User: The target is a BolA family transcriptional regulator from Gammaproteobacteria, possibly just one domain of it. Where is the binding site?

Target: MNEQDLMQRIKEIYPDAEISVAGESCSFEVNVTTPAFADMKSLQRQRSILTLFNQEIASGELHALTIRAKTPDEVAAS

Starting nanobody: QVQLVESVGGLVQPGDSLRLSCAASGPFFRDLDVAWFRQVPGKEREFVSHISADGGTNYADSVEGRFTISRDSAKRTVYLQMNTLAPEDTAAYYCAATIYVDGDYDKASQYVSWGQGTLVTVSS

Expert: The site is a mostly helical stretch of the target from Leu43 to Ser59, plus the following loop and strand up to Leu65. All structures and binding effects here are inferred by computation rather than observed. Numbering is sequential along each chain, including the nanobody.

User: What does the binder's Asp31 to Phe do in CDR1?

Expert: Asp31 has no reliable contacts, since the starting design cannot be placed with confidence. Predicted affinity rises sharply. Phe31 rests against the target's Leu43, Gln46, Arg47 and Leu50, and its backbone hydrogen-bonds to Arg47. The ring probably covers the leucines in a way a charged carboxylate cannot. This becomes the best design so far, and each round builds on whichever design holds that place.

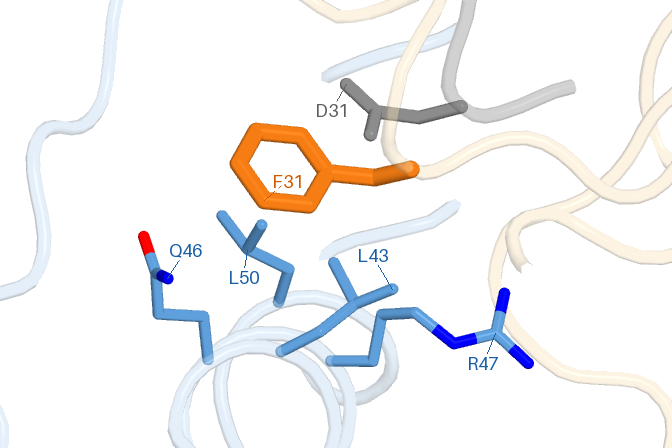
Asp31 to Phe, with the old side chain gray, the new one orange, and target Leu43, Gln46, Arg47 and Leu50 blue. Here and below, any dashes link polar atoms that lie close in one sampled model; the discussion ignores those that don't recur across predictions.

User: And Phe28 to Ile with Arg30 to Lys, also in CDR1?

Expert: Phe28 lies against the target's Ile57, His63, Ala64 and Leu65, while Arg30 hydrogen-bonds to Gln46. The pair is predicted to be severely damaging, leaving no dependable binding mode. Losing the broad ring may matter, but either substitution could be responsible.

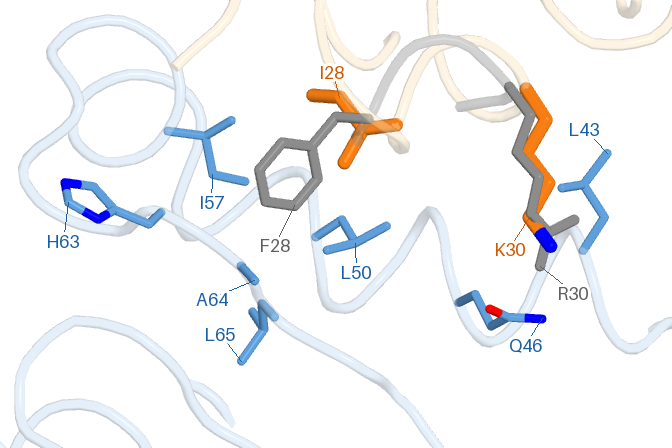
Phe28 to Ile and Arg30 to Lys, with target Gln46, Ile57, His63, Ala64 and Leu65.

User: What about Asp33 to Leu in CDR1 and Asp54 to Asn in CDR2?

Expert: Asp33 forms a salt bridge with the target's Arg47, and Asp54 grazes Leu43. Predicted binding is greatly reduced, with no reliable placement. Leucine cannot pair with arginine's charge, a plausible cause, though the two changes are not separated.

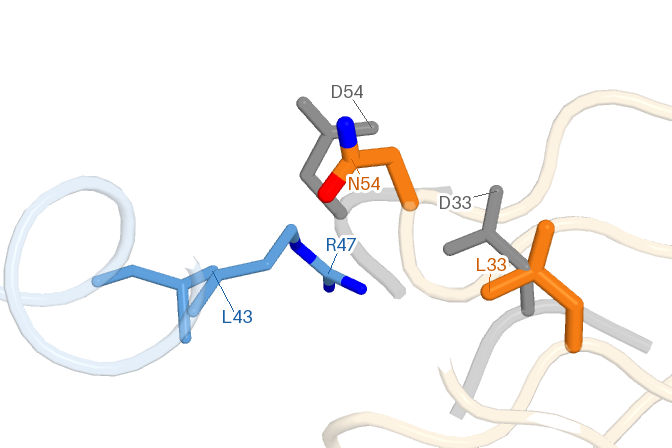
Asp33 to Leu and Asp54 to Asn, with target Leu43 and Arg47.

User: In CDR3, how does Tyr100 to Val fare?

Expert: Tyr100 leans on the target's Arg47. With valine, the modelled interface improves. Val100 meets both Arg47 and Thr51, and the binder's Phe28 gains contact with Leu50. A compact side chain may sit more comfortably against this helix. Val100 is carried forward.

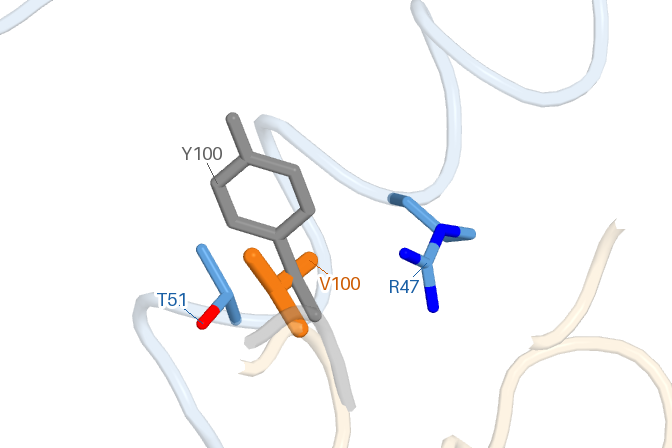
Tyr100 to Val, with target Arg47 and Thr51.

User: What happens with Phe28 to Tyr?

Expert: Phe28 now touches the target's Leu50, Ile57, His63 and Ala64. Predicted affinity falls. Tyr28 hydrogen-bonds to the Leu65 backbone but retains only Ile57 from that patch. The binder's Gln1 gains a backbone hydrogen bond to Ile57, while Val2 loses its packing there. Satisfying the hydroxyl may pull the ring away from more valuable nonpolar contacts.

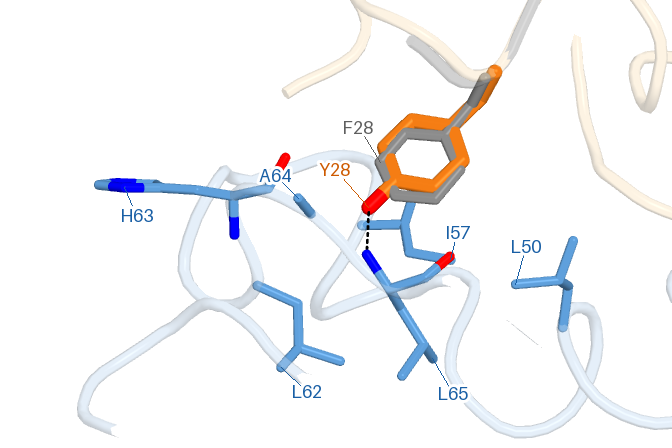
Phe28 to Tyr, with target Leu50, Ile57, His63, Ala64 and Leu65.

User: And Ile99 to Ser in CDR3?

Expert: Ile99 nestles among the target's Arg47, Leu50, Thr51 and Ile57, with backbone hydrogen bonds to Thr51 and Asn54. The variant underperforms badly in silico and has no trustworthy pose. Small, polar serine probably cannot reproduce isoleucine's close fit.

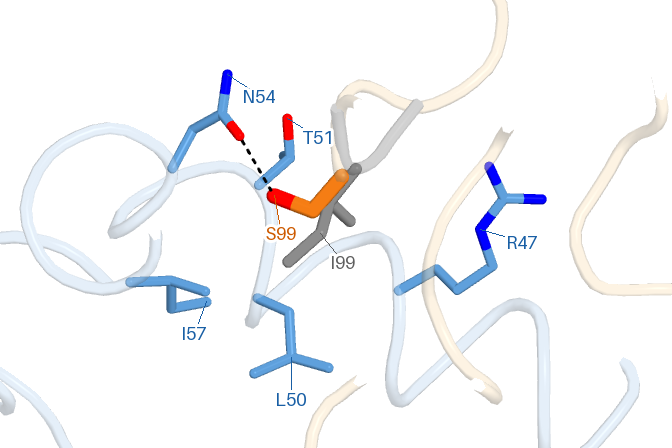
Ile99 to Ser, with target Arg47, Leu50, Thr51, Asn54 and Ile57.

User: What if Phe31 to Glu accompanies Ile99 to Asn?

Expert: Phe31 covers the target's Leu43, Gln46, Arg47 and Leu50, and Ile99 shares the latter two while reaching Thr51 and Ile57. The modelled interface deteriorates drastically, and no convincing complex remains. Both changes bring polar groups to the Leu50 region, which likely disfavors them, but their separate effects are unknown.

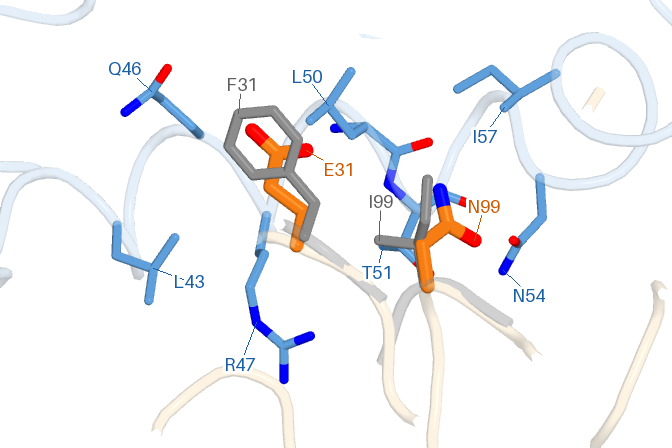
Phe31 to Glu and Ile99 to Asn, overlaid on the earlier design's pose, with target Leu43, Arg47, Leu50 and Ile57.

User: How about Phe28 to Trp with Val101 to Thr?

Expert: Phe28 sits on the target's Leu50, Ile57, His63 and Ala64, whereas Val101 in CDR3 has no persistent contact. Predicted binding is improved. Trp28 keeps the same partners, Thr101 makes no lasting contact either, and the binder's Gln1 gains a backbone hydrogen bond to Ile57. The larger ring may cover the patch better, although neither substitution is tested alone. Both join the best design so far.

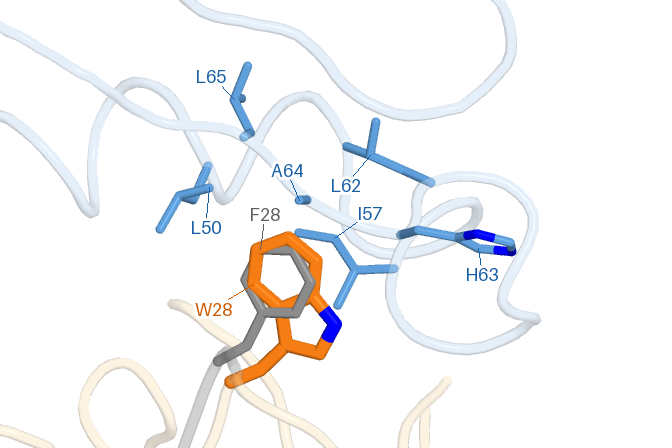
Phe28 to Trp, with target Leu50, Ile57, His63 and Ala64.

User: What does Ile99 to Leu do?

Expert: Ile99 still contacts the target's Arg47, Leu50, Thr51 and Ile57, and its backbone bonds to Asn54. Predicted affinity falls steeply, with the binding mode now uncertain. Leucine is equally large and similarly nonpolar but branches farther from the backbone, so shape appears to matter here.

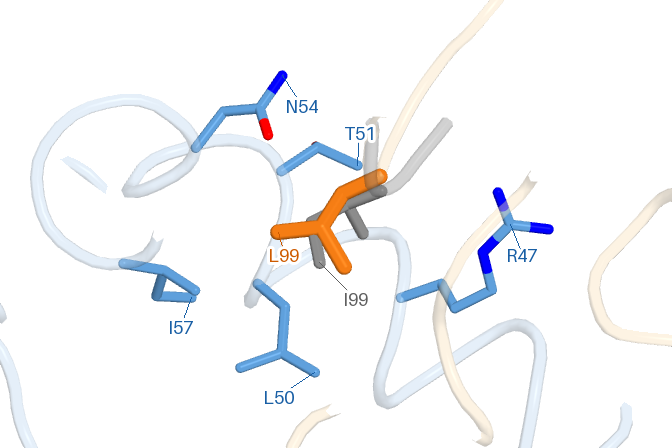
Ile99 to Leu, with target Arg47, Leu50, Thr51, Asn54 and Ile57.

User: And Phe31 to Trp?

Expert: Phe31 spans the target's Leu43, Gln46, Arg47 and Leu50, with a backbone hydrogen bond to Arg47. Tryptophan is predicted to be highly damaging. It touches the same residues but loses that bond. The binder's Ala53 and Ile99 also lose Arg47, although Val112 picks up Gln55. The bulkier ring may disturb the packing around Arg47.

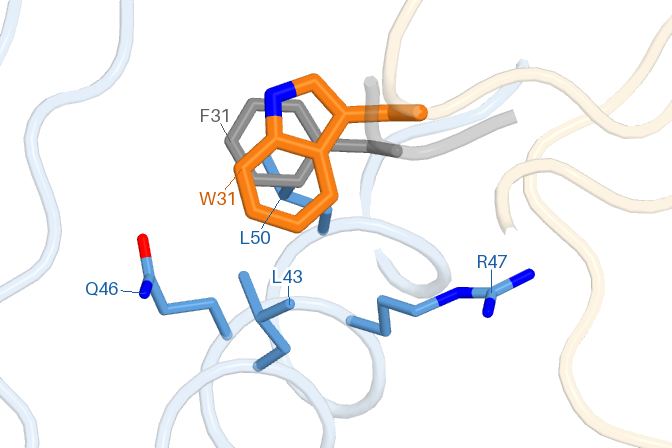
Phe31 to Trp, with target Leu43, Gln46, Arg47 and Leu50.

User: In CDR2, what comes of Ala53 to Pro?

Expert: Ala53 rests on the target's Arg47. Proline is predicted to be tolerated, with no clear gain. It preserves that contact, perhaps because it too is compact. Ala53 stays.

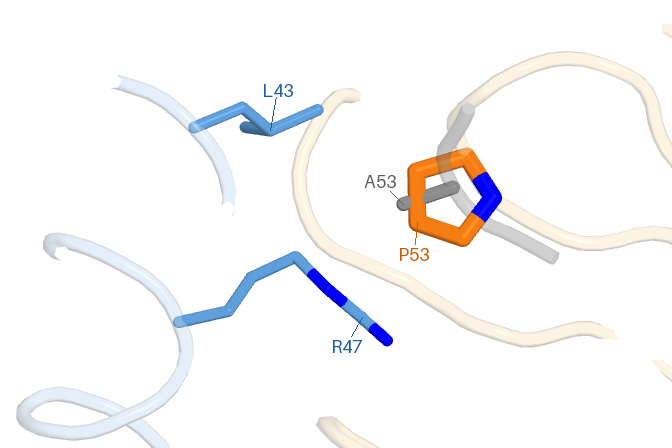
Ala53 to Pro, with target Leu43 and Arg47.

User: And Gln110 to Leu in CDR3?

Expert: Gln110 has no consistent contact with the target. Predicted binding is essentially unchanged. Leucine makes none either, so its nonpolar surface presumably has nothing to cover. Gln110 stays.

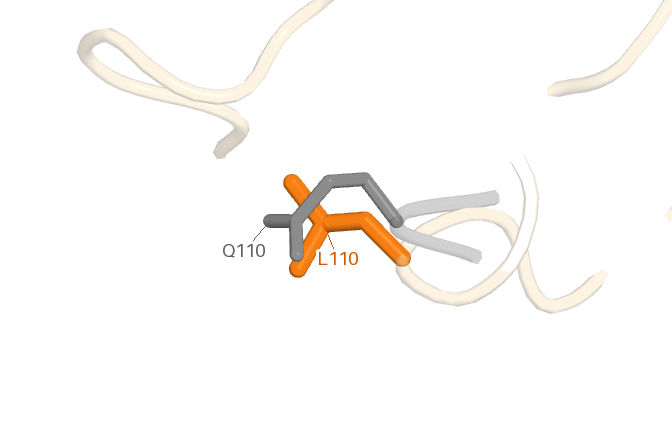
Gln110 to Leu, with no target residue near enough to draw.

User: What about Val100 to Tyr in the current design?

Expert: Val100 touches the target's Arg47 and Thr51. Tyrosine underperforms in silico, consistent with the earlier comparison. It reaches both residues too, so contacts alone do not explain the preference for valine, which is retained.

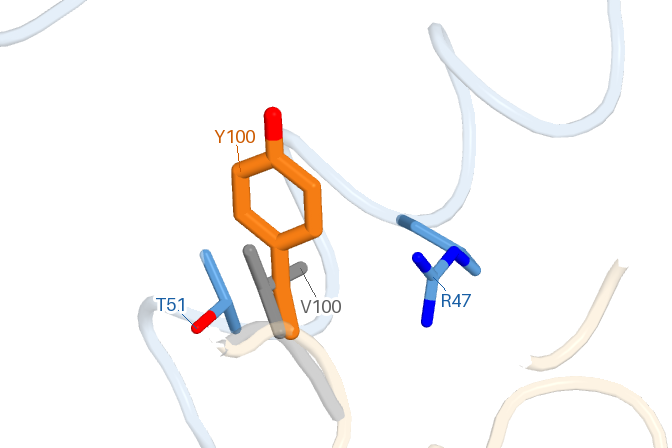
Val100 to Tyr, with target Arg47 and Thr51.

User: How do Arg30 to Glu and Leu32 to Val fare in CDR1?

Expert: Arg30 now only brushes the target's Leu43 and Gln46, and Leu32 skims Arg47. The modelled interface deteriorates. Glu30 faintly touches Leu43 and Val32 faintly touches Arg47, while the binder's Val2 loses its packing with Ile57 and Ala58 and its backbone bond to Ala58. One or both changes may shift how the nanobody sits.

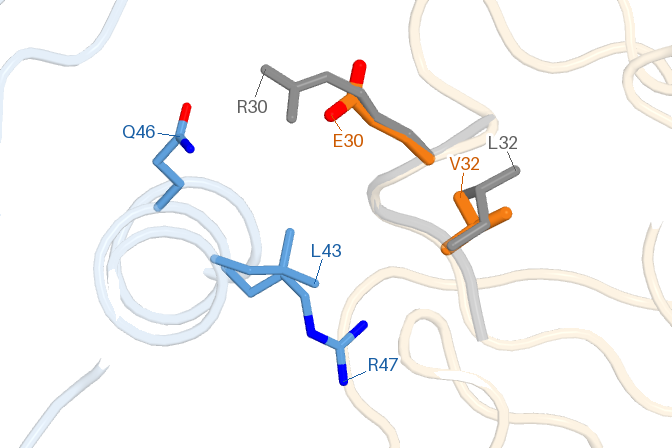
Arg30 to Glu and Leu32 to Val, with target Leu43, Gln46 and Arg47.

User: And Ala53 to Ile with Asp54 to Ile?

Expert: Ala53 contacts the target's Arg47, while Asp54 scarcely reaches Leu43. Predicted binding is strongly reduced, and no credible pose emerges. Added bulk beside Arg47 or the lost negative charge could be responsible.

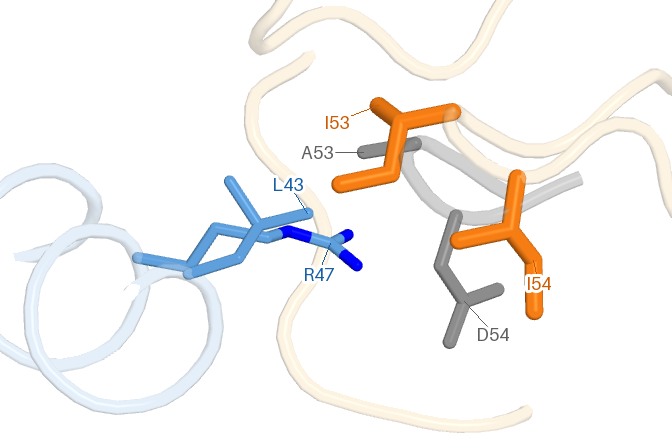
Ala53 to Ile and Asp54 to Ile, with target Leu43 and Arg47.

User: What happens with Arg30 to Ile and Leu32 to Asp?

Expert: Arg30 lightly touches the target's Leu43 and Gln46, as Leu32 does Arg47. This pair underperforms by a wide margin in silico and cannot be placed reliably. Such slight contacts do not explain the loss, but these residues may shape the loop carrying Phe31.

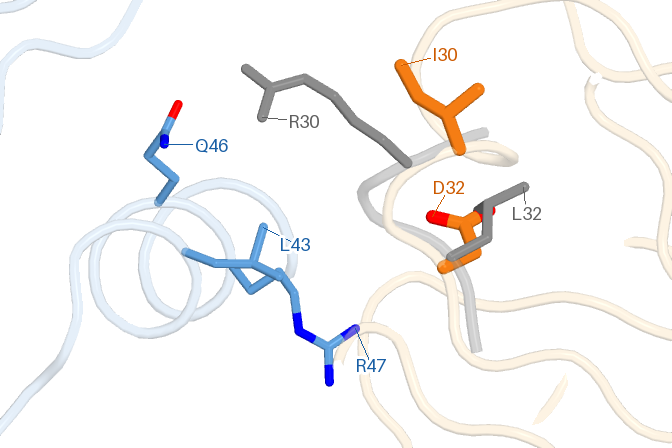
Arg30 to Ile and Leu32 to Asp, overlaid on the earlier design's pose, with target Leu43, Gln46 and Arg47.

User: And Ala53 to Leu alone?

Expert: Ala53 sits against the target's Arg47. Predicted affinity falls heavily, leaving the complex undefined. Since alanine and proline fit while leucine and the isoleucine pair fare poorly, space here is probably tight.

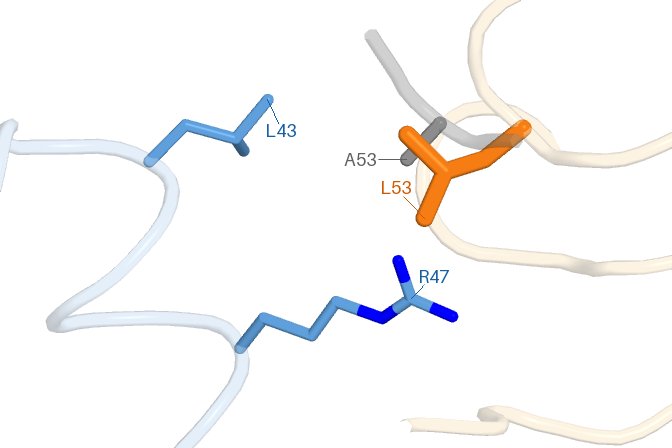
Ala53 to Leu, with target Leu43 and Arg47.

User: Which design is best overall?

Expert: The one combining Phe28 to Trp, Asp31 to Phe, Tyr100 to Val and Val101 to Thr. It far outperforms the start in silico, and its interface is predicted with confidence.

Final design: QVQLVESVGGLVQPGDSLRLSCAASGPWFRFLDVAWFRQVPGKEREFVSHISADGGTNYADSVEGRFTISRDSAKRTVYLQMNTLAPEDTAAYYCAATIVTDGDYDKASQYVSWGQGTLVTVSS

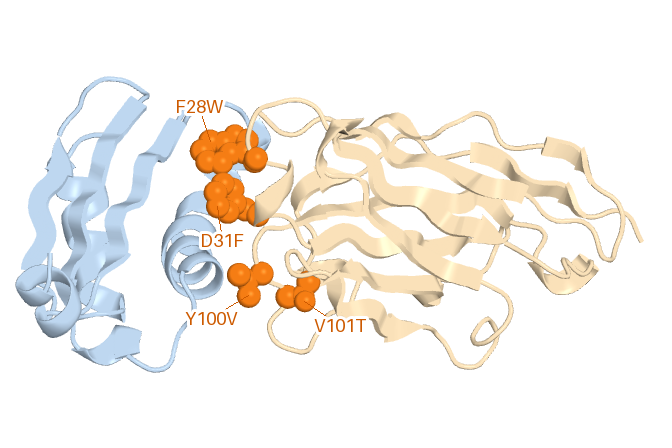
The whole final complex, target pale blue and binder pale orange, with side chains that differ from the start as orange spheres.

User: What does this target want from a binder?

Expert: The predictions favor well-fitted nonpolar side chains around the target's Leu50. Binder position 31 suits phenylalanine, covering the helix from Leu43 to Leu50. Position 99 suits isoleucine, reaching across to Ile57. Position 28 suits phenylalanine or tryptophan against Ile57, His63 and Ala64, with tryptophan's advantage seen only alongside Thr101.

Around the target's Arg47, the favored design has Asp33 for a salt bridge, a compact residue at 53 and valine at 100. At the other end of the site, the binder's Gln1 and Val2 make backbone hydrogen bonds with Ile57 and Ala58, Thr98 hydrogen-bonds to Asn54, and Val112 lies against Asn54 and Ala58, though none of these is varied.

The predictions argue against acidic residues or tryptophan at 31, serine or even leucine at 99, tyrosine at 28 or 100, and bulk at 53. Paired changes involving 30, 32, 33 and 54 also fare poorly in silico, so even lightly touching neighbors deserve caution.